Target, an Lrp/AsnC family transcriptional regulator from a Candidatus Woesearchaeota archaeon: MLINKAEYFQSMVKMLVRSLEKMEKTAELKEEDAQILSHLRNNARTSLVDISKEMQIPQSTVYQRLEQYERKYIKKHTCLLDFERLGFKVKTMIVLKIRKEDRLNFLEFIAQHPHINNAHKTNDGFDFILECVFVDHDHCKIFLEELEEHFGIEQKCVYPLLQNLKQEAFLAGTSKITLPRSC

Starting design, a 92-residue minibinder: GEPEEQAAFLAQLLKVYEAYQDGNGKLDPKGVSKEDRKQMKKVFKLFAEYFYGDDEDFDEDKYDFDDDESYRKYIIKLAYLIGEALDEAKNQ

The two are predicted to dock like this:
């Protein structure tokens, strides 16, 4: 019997799922690794000397582990900016459900648009969550009009972000959160 | 194709998906050979046809996988579609 394209495709995707499940069991990190990562999460410019002194481990060991983290766990080094002091007074979270035919083109819009600071794929009735930053509300309004003009927006929820209460704090201190798997 | 070729192909799909999942979209087209780009074009067409059908918007001749910027754009879309397929498979 001939297998239709959809059944063939789904069978291939199921093989992919099994491969992903097998790969997830390879990480082995110690409590020391969590502490080193915590220092970097709090301040990426923390010196290896300071980490070595505080944790009472050799600088060469800190260096070797940092090299390992750079390859496996650290996606990039960057800084947090005070956008309000830079003149960007409006920060908005926008939750979108986009017509299926427009979703792939929307990914290009996300990748190229300078006012989108963060974007996430989501589920449960919506497709994307955007964090956007603007000079003022008029620029936000222009952005929303641009969305409606270029894409089939089926649903849209717009939430102004009025005050930043906590930012990038996960695993950034003497936290009681331990790394899973090896902990 | 043969089972060994399917396994290698699936491993490449995993690398694309994981590279995109890091949130910075860091796929370096400079290290990708012409043969790998040709393979990714076939993969992209397979996924696009599954989700959108055989319409003219996904014509194989429209995909420029040799240009680095265009390649990056299509791999981002492919990673998204891989994610859609994985989500679909988990919910069956």
């Amino acid at each position: 019997m001939l297998i239709n394209k959809a059944e063939y495709f789904q069978s291939m995707v199921k093989m992919l799922v099994r491969s992903l499940e097998k790969m997830e069991k390879t990480a082995e990190l110690k409590e020391e690794d969590a502490q080193i990562l915590s220092h970097l999460r709090n301040n990426a410019r923390t010196s290896l000397v300071d980490i070595s002194k505080e944790m009472q481990i050799p600088q060469s060991t800190v260096y070797q582990r940092l090299e390992q983290y750079e390859r496996k766990y650290i996606k990039k080094h960057t800084c947090l900016l005070d956008f309000e002091r830079l003149g960007f007074k409006v920060k908005t979270m926008i939750v979108l459900k986009i017509r299926k035919e427009d979703r792939l083109n929307f990914l290009e819009f996300i990748a190229q648009h300078p006012h989108i600071n963060n974007a996430h794929k989501t589920n449960d009735g919506f497709d994307f969550i955007l964090e956007c930053v603007f000079v003022d509300h008029d620029h936000c309004k222009i952005f929303l009009e641009e969305l409606e003009e270029h894409f089939g927006i089926e649903q849209k929820c717009v939430y102004p972000l009025l005050q930043n209460l906590k930012q990038e704090a996960f695993l950034a201190g003497t936290s009681k959160i331990t790394l899973p798997r090896s902990c | 194709g043969e089972p060994e070729e399917q396994a290698a192909f699936l491993a490449q799909l995993l690398k694309v998906y994981e590279a995109y999942q890091d949130g910075n979209g860091k796929l370096d087209p400079k290290g990708v050979s012409k043969e790998d780009r040709k393979q990714m074009k076939k993969v992209f067409k397979l996924f696009a046809e599954y989700f959108y059908g055989d319409d003219e918007d996904f014509d194989e001749d429209k995909y420029d996988f040799d240009d680095d910027e265009s390649y990056r754009k299509y791999i981002i879309k492919l990673a998204y579609l891989i994610g859609e397929a994985l989500d679909e498979a988990k919910n069956q």

The site centred on a target helix bearing the hydrophobic residues Phe9, Met12, Val13, Met15, Leu16 and Leu20, which all three binder helices touched. Binder helices 2 and 3 also reached a second target patch, where Leu104, Leu107 and Phe128 lay among the charged Lys100, Glu108 and Lys121.

All structures and binding outcomes here were computed, not measured. Each trial was compared with its parent, the best design up to that point.

## Trial 1: Leu46 and Leu86

L46M+L86I was predicted to be harmless but brought no gain, so the parent stayed. In helix 2, Met46 kept the contact with target Phe9 and added Met12. In helix 3, Ile86 reached target Val17 as well as Leu16 and Leu20. These conservative hydrophobic exchanges widened the contact without any evident benefit.

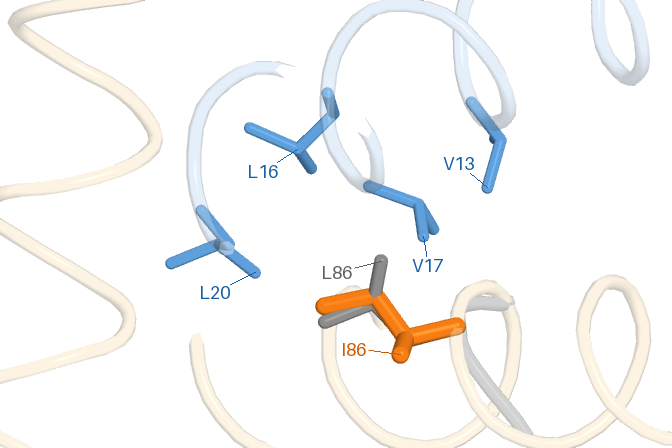
L86I, with the old side chain in gray, the new one in orange, and target Val13, Leu16, Val17 and Leu20 in blue. Here and below, any dashes link polar atoms that lie close in one sampled model; the description keeps to bonds found in a majority of the models.

## Trial 2: Leu14 and Glu84

L14Y+E84R gave a large predicted loss, and the binder could no longer be placed reliably. Leu14 in helix 1 had rested on target Leu16 and Leu20, while Glu84 in helix 3 had formed a salt bridge with target Lys121. Arginine may have repelled that lysine, and tyrosine may have crowded the leucines, but neither substitution was tested alone.

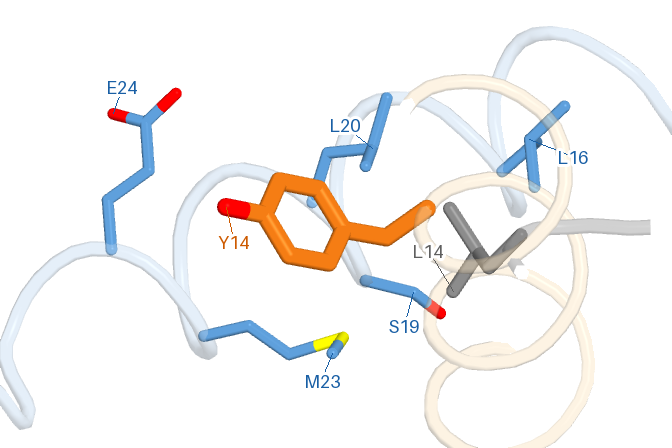
L14Y laid onto the parent's pose, near target Leu16, Ser19, Leu20, Met23 and Glu24.

## Trial 3: Tyr50

With Y50V, predicted affinity was lower. The helix 2 tyrosine had covered target Ala6 and Phe9 and hydrogen-bonded to Gln10. Valine kept only the Phe9 contact, probably because it is short and has no hydroxyl.

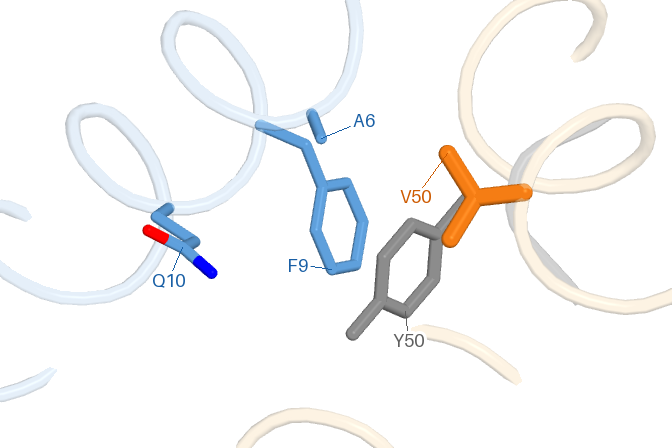
Y50V beside target Ala6, Phe9 and Gln10.

## Trial 4: Met40

M40Q was predicted to improve binding and was carried forward. Neither side chain at this helix 2 position touched the target consistently, although binder Lys73 gained a contact with target Glu108. The effect was presumably indirect, and the contacts did not show how it arose.

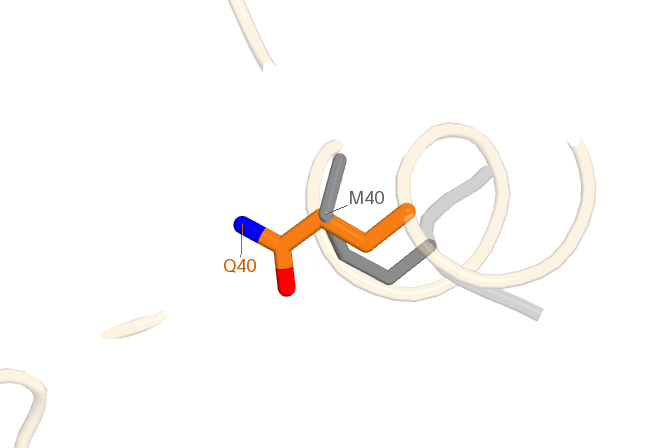
M40Q, with no target residue close enough to be drawn.

## Trial 5: Ala48 and Ala89

A48M+A89Y brought a predicted gain and became the parent. Ala48 in helix 2 had made no lasting contact, whereas methionine reached target Leu104. Ala89 in helix 3 had only grazed target Val13 and Val17, whereas tyrosine lay against both and against Lys14. The larger side chains plausibly covered hydrophobic surface left open by the alanines, though the credit could not be divided.

Elsewhere, binder Asp54 gained a salt bridge with target Lys5. Binder Tyr50 lost its hydrogen bond to target Gln10, and binder Phe58 came away from target Leu104.

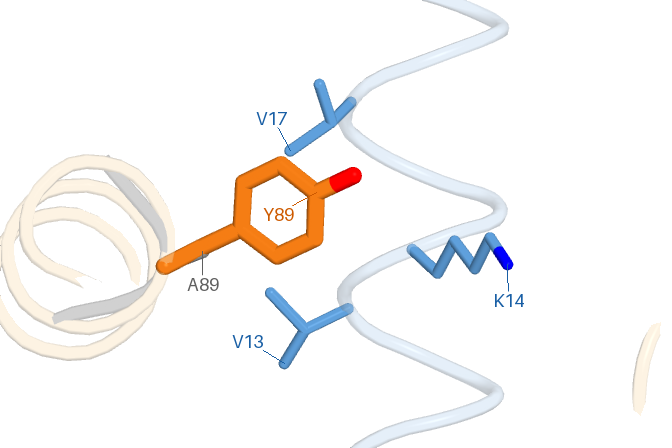
A89Y beside target Val13, Lys14 and Val17.

## Trial 6: Leu10

The predicted effect of L10Y was strongly negative. Leucine in helix 1 had touched target Met15 and Leu16. Tyrosine added Met12, but the binder shifted: its Glu5 lost a hydrogen bond to target Tyr8, and its Gln6 left target Tyr8 and Met15. The ring was probably too bulky for the space between the helices.

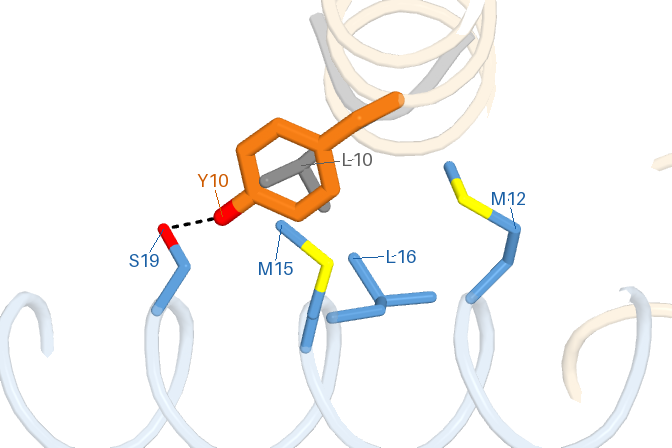
L10Y among target Met12, Met15, Leu16 and Ser19.

## Trial 7: Glu49 and Tyr52

E49D+Y52Q was predicted to impair binding severely and left no dependable model of the complex. In helix 2, Glu49 had paired with target Lys5, while Tyr52 had lain against target Lys100 and Leu104 and hydrogen-bonded to the Lys100 backbone. Aspartate keeps the charge with less reach, and glutamine gives up the aromatic surface. Either or both could have been responsible.

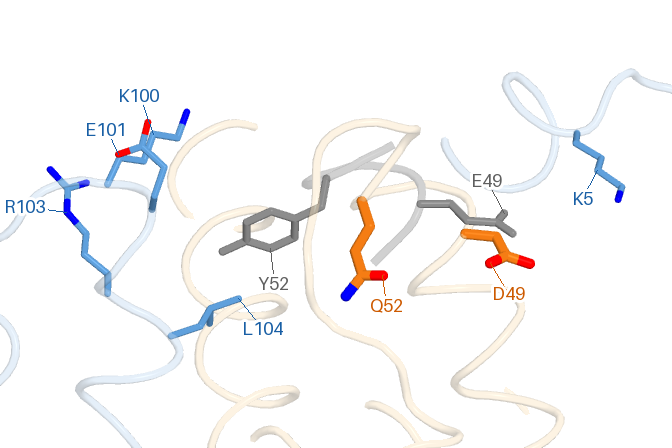
E49D+Y52Q with target Lys5, Lys100, Glu101, Arg103 and Leu104.

## Trial 8: Leu10 again

Predicted affinity was higher with L10V, which joined the parent. Valine kept target Met15 and Leu16 and added Met12. Binder Leu13 also reached Met12, and hydrogen bonds formed from binder Gln6 to the target Tyr8 backbone and from the binder Gln21 backbone to target Lys75. Binder Leu46 lost touch with target Phe9.

Tyrosine at position 10 had touched the same residues with the opposite result. This suggested that fit mattered, with the smaller valine letting helix 1 settle better along its length.

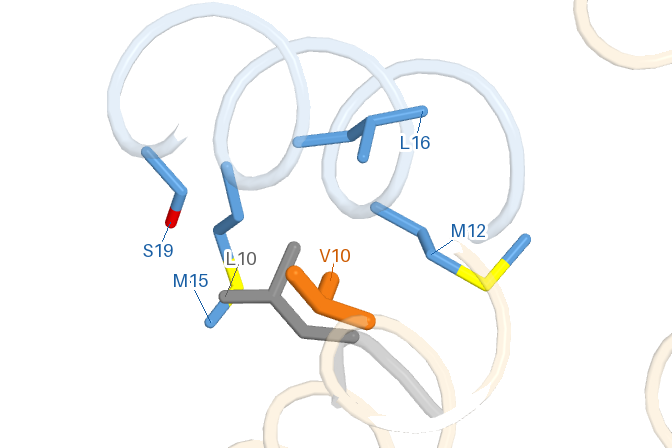
L10V among target Met12, Met15, Leu16 and Ser19.

## Trial 9: Gln6 and Leu81

Q6K+L81Y was predicted to be very harmful, and the binder's placement became uncertain. Gln6 in helix 1 had touched target Tyr8, Met12 and Met15, with hydrogen bonds to Ser11 and the Tyr8 backbone. Lysine cannot both donate and accept such bonds as an amide does. In helix 3, tyrosine may also have been too large where Leu81 had met target Leu104, so the cause remained unresolved.

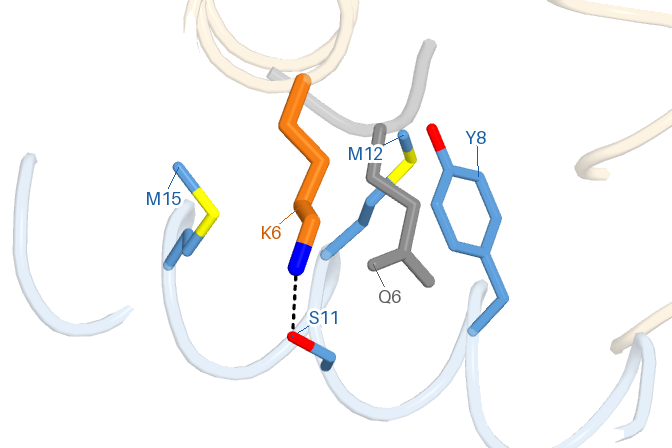
Q6K beside target Tyr8, Ser11, Met12 and Met15.

## Trial 10: Gln21 and Phe47

Q21R+F47A left predicted affinity about the same and was not kept. Position 21 in helix 1 lost its backbone hydrogen bond to target Lys75 and put a positive charge near that lysine. In helix 2, Ala47 held target Phe9 but lost Met12. New contacts, from binder Leu14 to target Met23 and from binder Tyr50 to target Gln10, may have offset the losses.

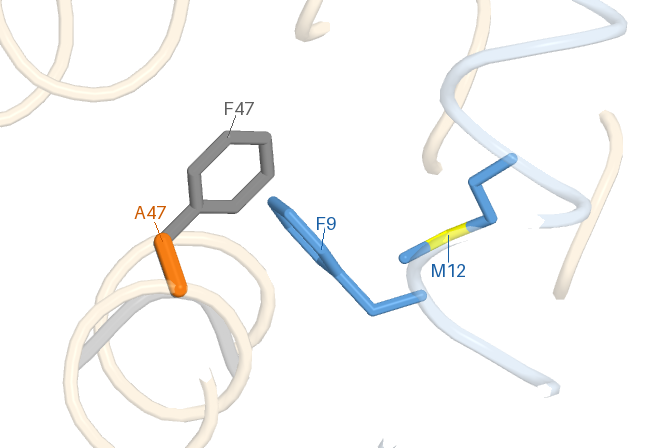
F47A beside target Phe9 and Met12.

## Trial 11: Leu13 and Ile76

A large predicted loss followed L13W+I76N. Leu13 in helix 1 had sat on target Met12 and Leu16, and tryptophan extended this to Phe9 and Val13. However, binder Glu5 and Gln6 lost their hydrogen bonds to target Tyr8, and binder Val43 left Met12. Position 76 in helix 3 only brushed target Leu107, before and after. Crowding by tryptophan was plausible, though asparagine could also have disturbed the binder's own packing.

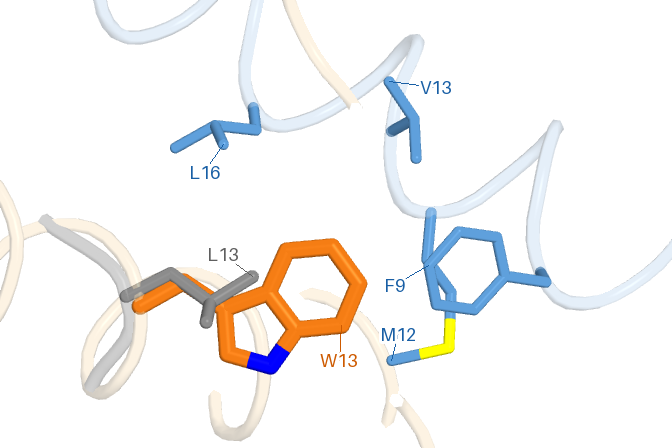
L13W among target Phe9, Met12, Val13 and Leu16.

## Trial 12: Ala85

A85K made predicted affinity much lower. The helix 3 alanine had nestled against target Phe9 and Val13, whereas lysine found no stable partner, and the helix 1 hydrogen bonds to target Tyr8 disappeared. A long, charged side chain probably could not be accommodated in this close hydrophobic contact.

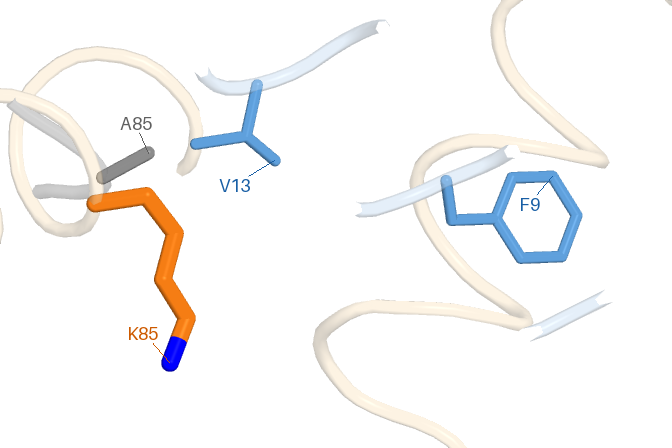
A85K beside target Phe9 and Val13.

## Trial 13: Phe47 alone

By itself, F47A was predicted to be harmless, and the parent was retained. Alanine again kept target Phe9 and lost Met12, while binder Leu14 and Tyr50 gained target Met23 and Gln10, respectively. The ring therefore seemed dispensable, and comparison with trial 10 suggested that Q21R had mattered little.

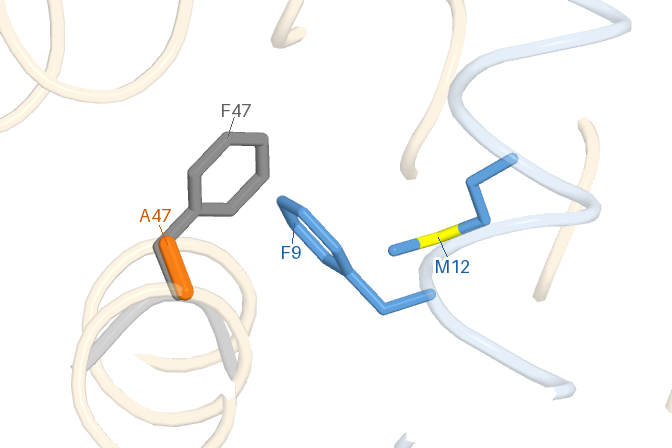
F47A with target Phe9 and Met12.

## Trial 14: Ile76

The predicted effect of I76V was neutral, and it was not adopted. Like isoleucine, valine scarcely reached target Leu107, and a new backbone hydrogen bond from binder Tyr80 to target Lys121 brought no clear benefit. This peripheral position appeared to tolerate a slightly smaller hydrophobic residue.

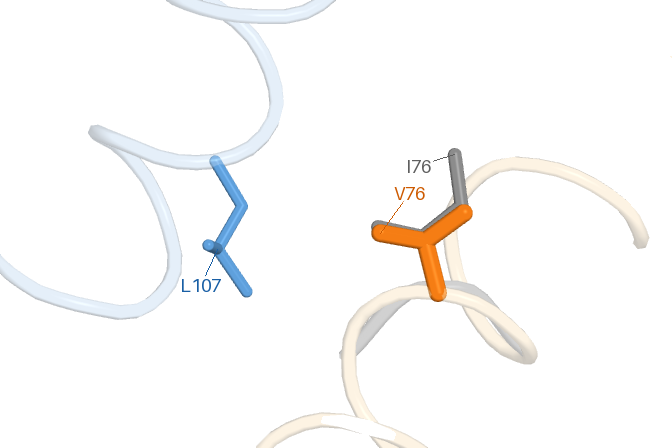
I76V near target Leu107.

## Trial 15: Phe47 again

F47L was predicted to impair binding. Leucine kept target Phe9 and lost Met12, and binder Val43 also came away from Met12. Since alanine at position 47 had given up Met12 without penalty, reduced size could not explain the result. Leucine's branched shape may have fitted its neighbours poorly, but the contacts did not settle this.

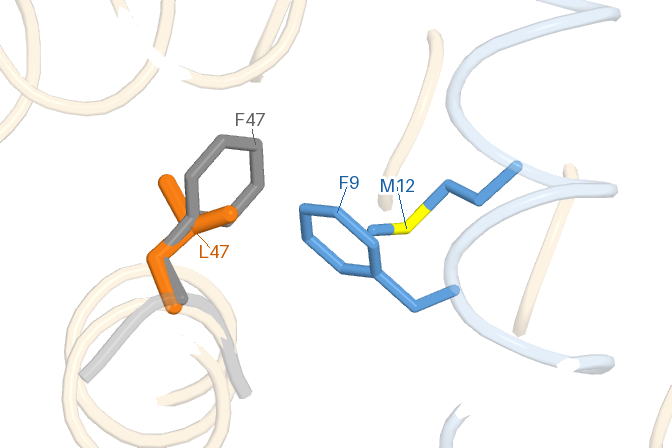
F47L beside target Phe9 and Met12.

## Trial 16: Leu13 alone

L13W on its own had a strongly negative predicted effect. Tryptophan added target Val13 to Met12 and Leu16, but the binder moved, and helix 1 lost its hydrogen bonds to target Tyr8 and Lys75. The substitution thus did not need I76N to do harm, and the bulky ring probably wedged the helix out of place.

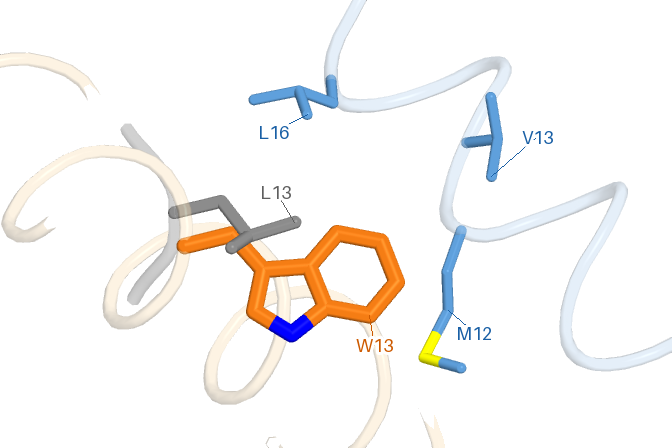
L13W among target Met12, Val13 and Leu16.

## Trial 17: Tyr17

Y17F was predicted to be very harmful. Both rings touched target Leu20 from helix 1, yet binder Glu5 and Gln6 lost their hydrogen bonds to target Tyr8, and binder Val43 lost target Met12. The hydroxyl had no evident partner on the target, so the local contacts did not explain the loss. It may have supported the binder's own structure.

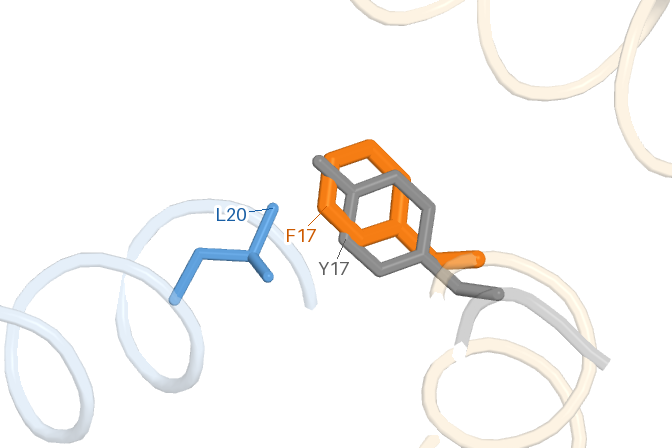
Y17F beside target Leu20.

## Trial 18: Pro3 and Tyr80

P3M+Y80Q produced a large predicted loss, with no trustworthy binding arrangement. Pro3 in helix 1 had only skimmed target Met15, whereas Tyr80 in helix 3 had spanned target Leu104, Leu107, Lys121 and Phe128. Removing that broad aromatic contact seemed the likelier cause, although the substitutions were not separated.

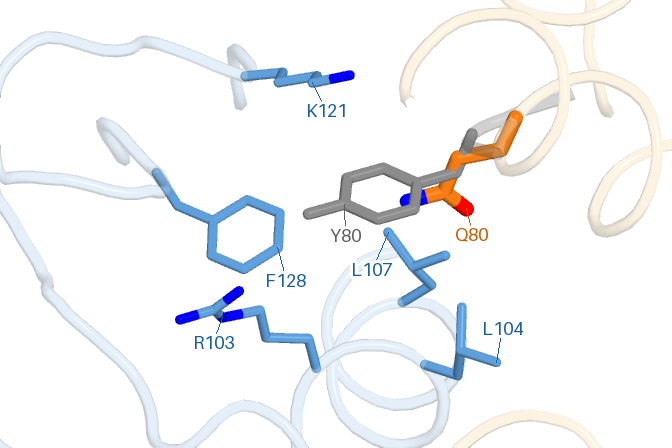
Y80Q laid onto the parent's pose, near target Arg103, Leu104, Leu107, Lys121 and Phe128.

## The final design

The best design came from trial 8 and carried L10V+M40Q+A48M+A89Y. Its predicted affinity was much higher than that of the start, and its interface was modelled with confidence.

Final sequence: GEPEEQAAFVAQLLKVYEAYQDGNGKLDPKGVSKEDRKQQKKVFKLFMEYFYGDDEDFDEDKYDFDDDESYRKYIIKLAYLIGEALDEYKNQ

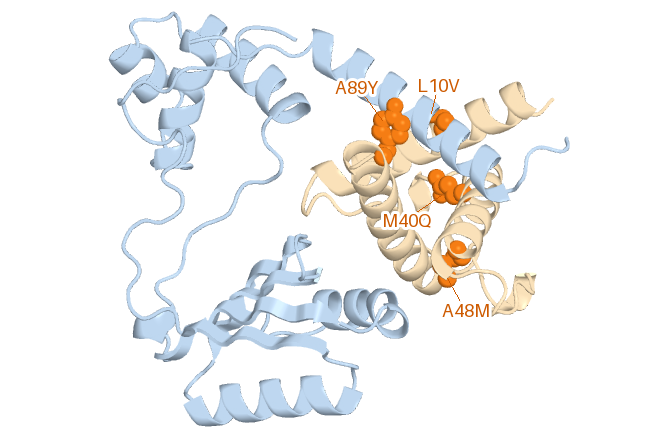
The final complex, with the target in pale blue, the binder in pale orange, and side chains that differ from the start as orange spheres.

## What the predictions favored

Along the target's hydrophobic helix, the predictions favored compact nonpolar binder residues: valine at 10, leucine at 13 and alanine at 85. Binder Leu14, Tyr17 and Leu86 continued this surface toward target Leu20, with tyrosine strongly preferred to phenylalanine at 17. Larger side chains were favored as a pair at 48 and 89, where methionine reached target Leu104 and tyrosine covered target Val13 and Val17. Tyrosine was also preferred to valine at 50.

The models supported keeping binder Tyr52 and Tyr80 around target Leu104, and binder Gln6, Glu49 and Glu84 as polar partners of target Ser11, Lys5 and Lys121, respectively, though each was changed only alongside another residue. Binder positions 46, 76 and 86 tolerated conservative substitutions, and 47 accepted alanine but not leucine.

The clearest things to avoid were large aromatic rings at binder positions 10 and 13 and lysine at 85. Extra local contact was no guarantee of a predicted gain, particularly when it came with a shift of the binder.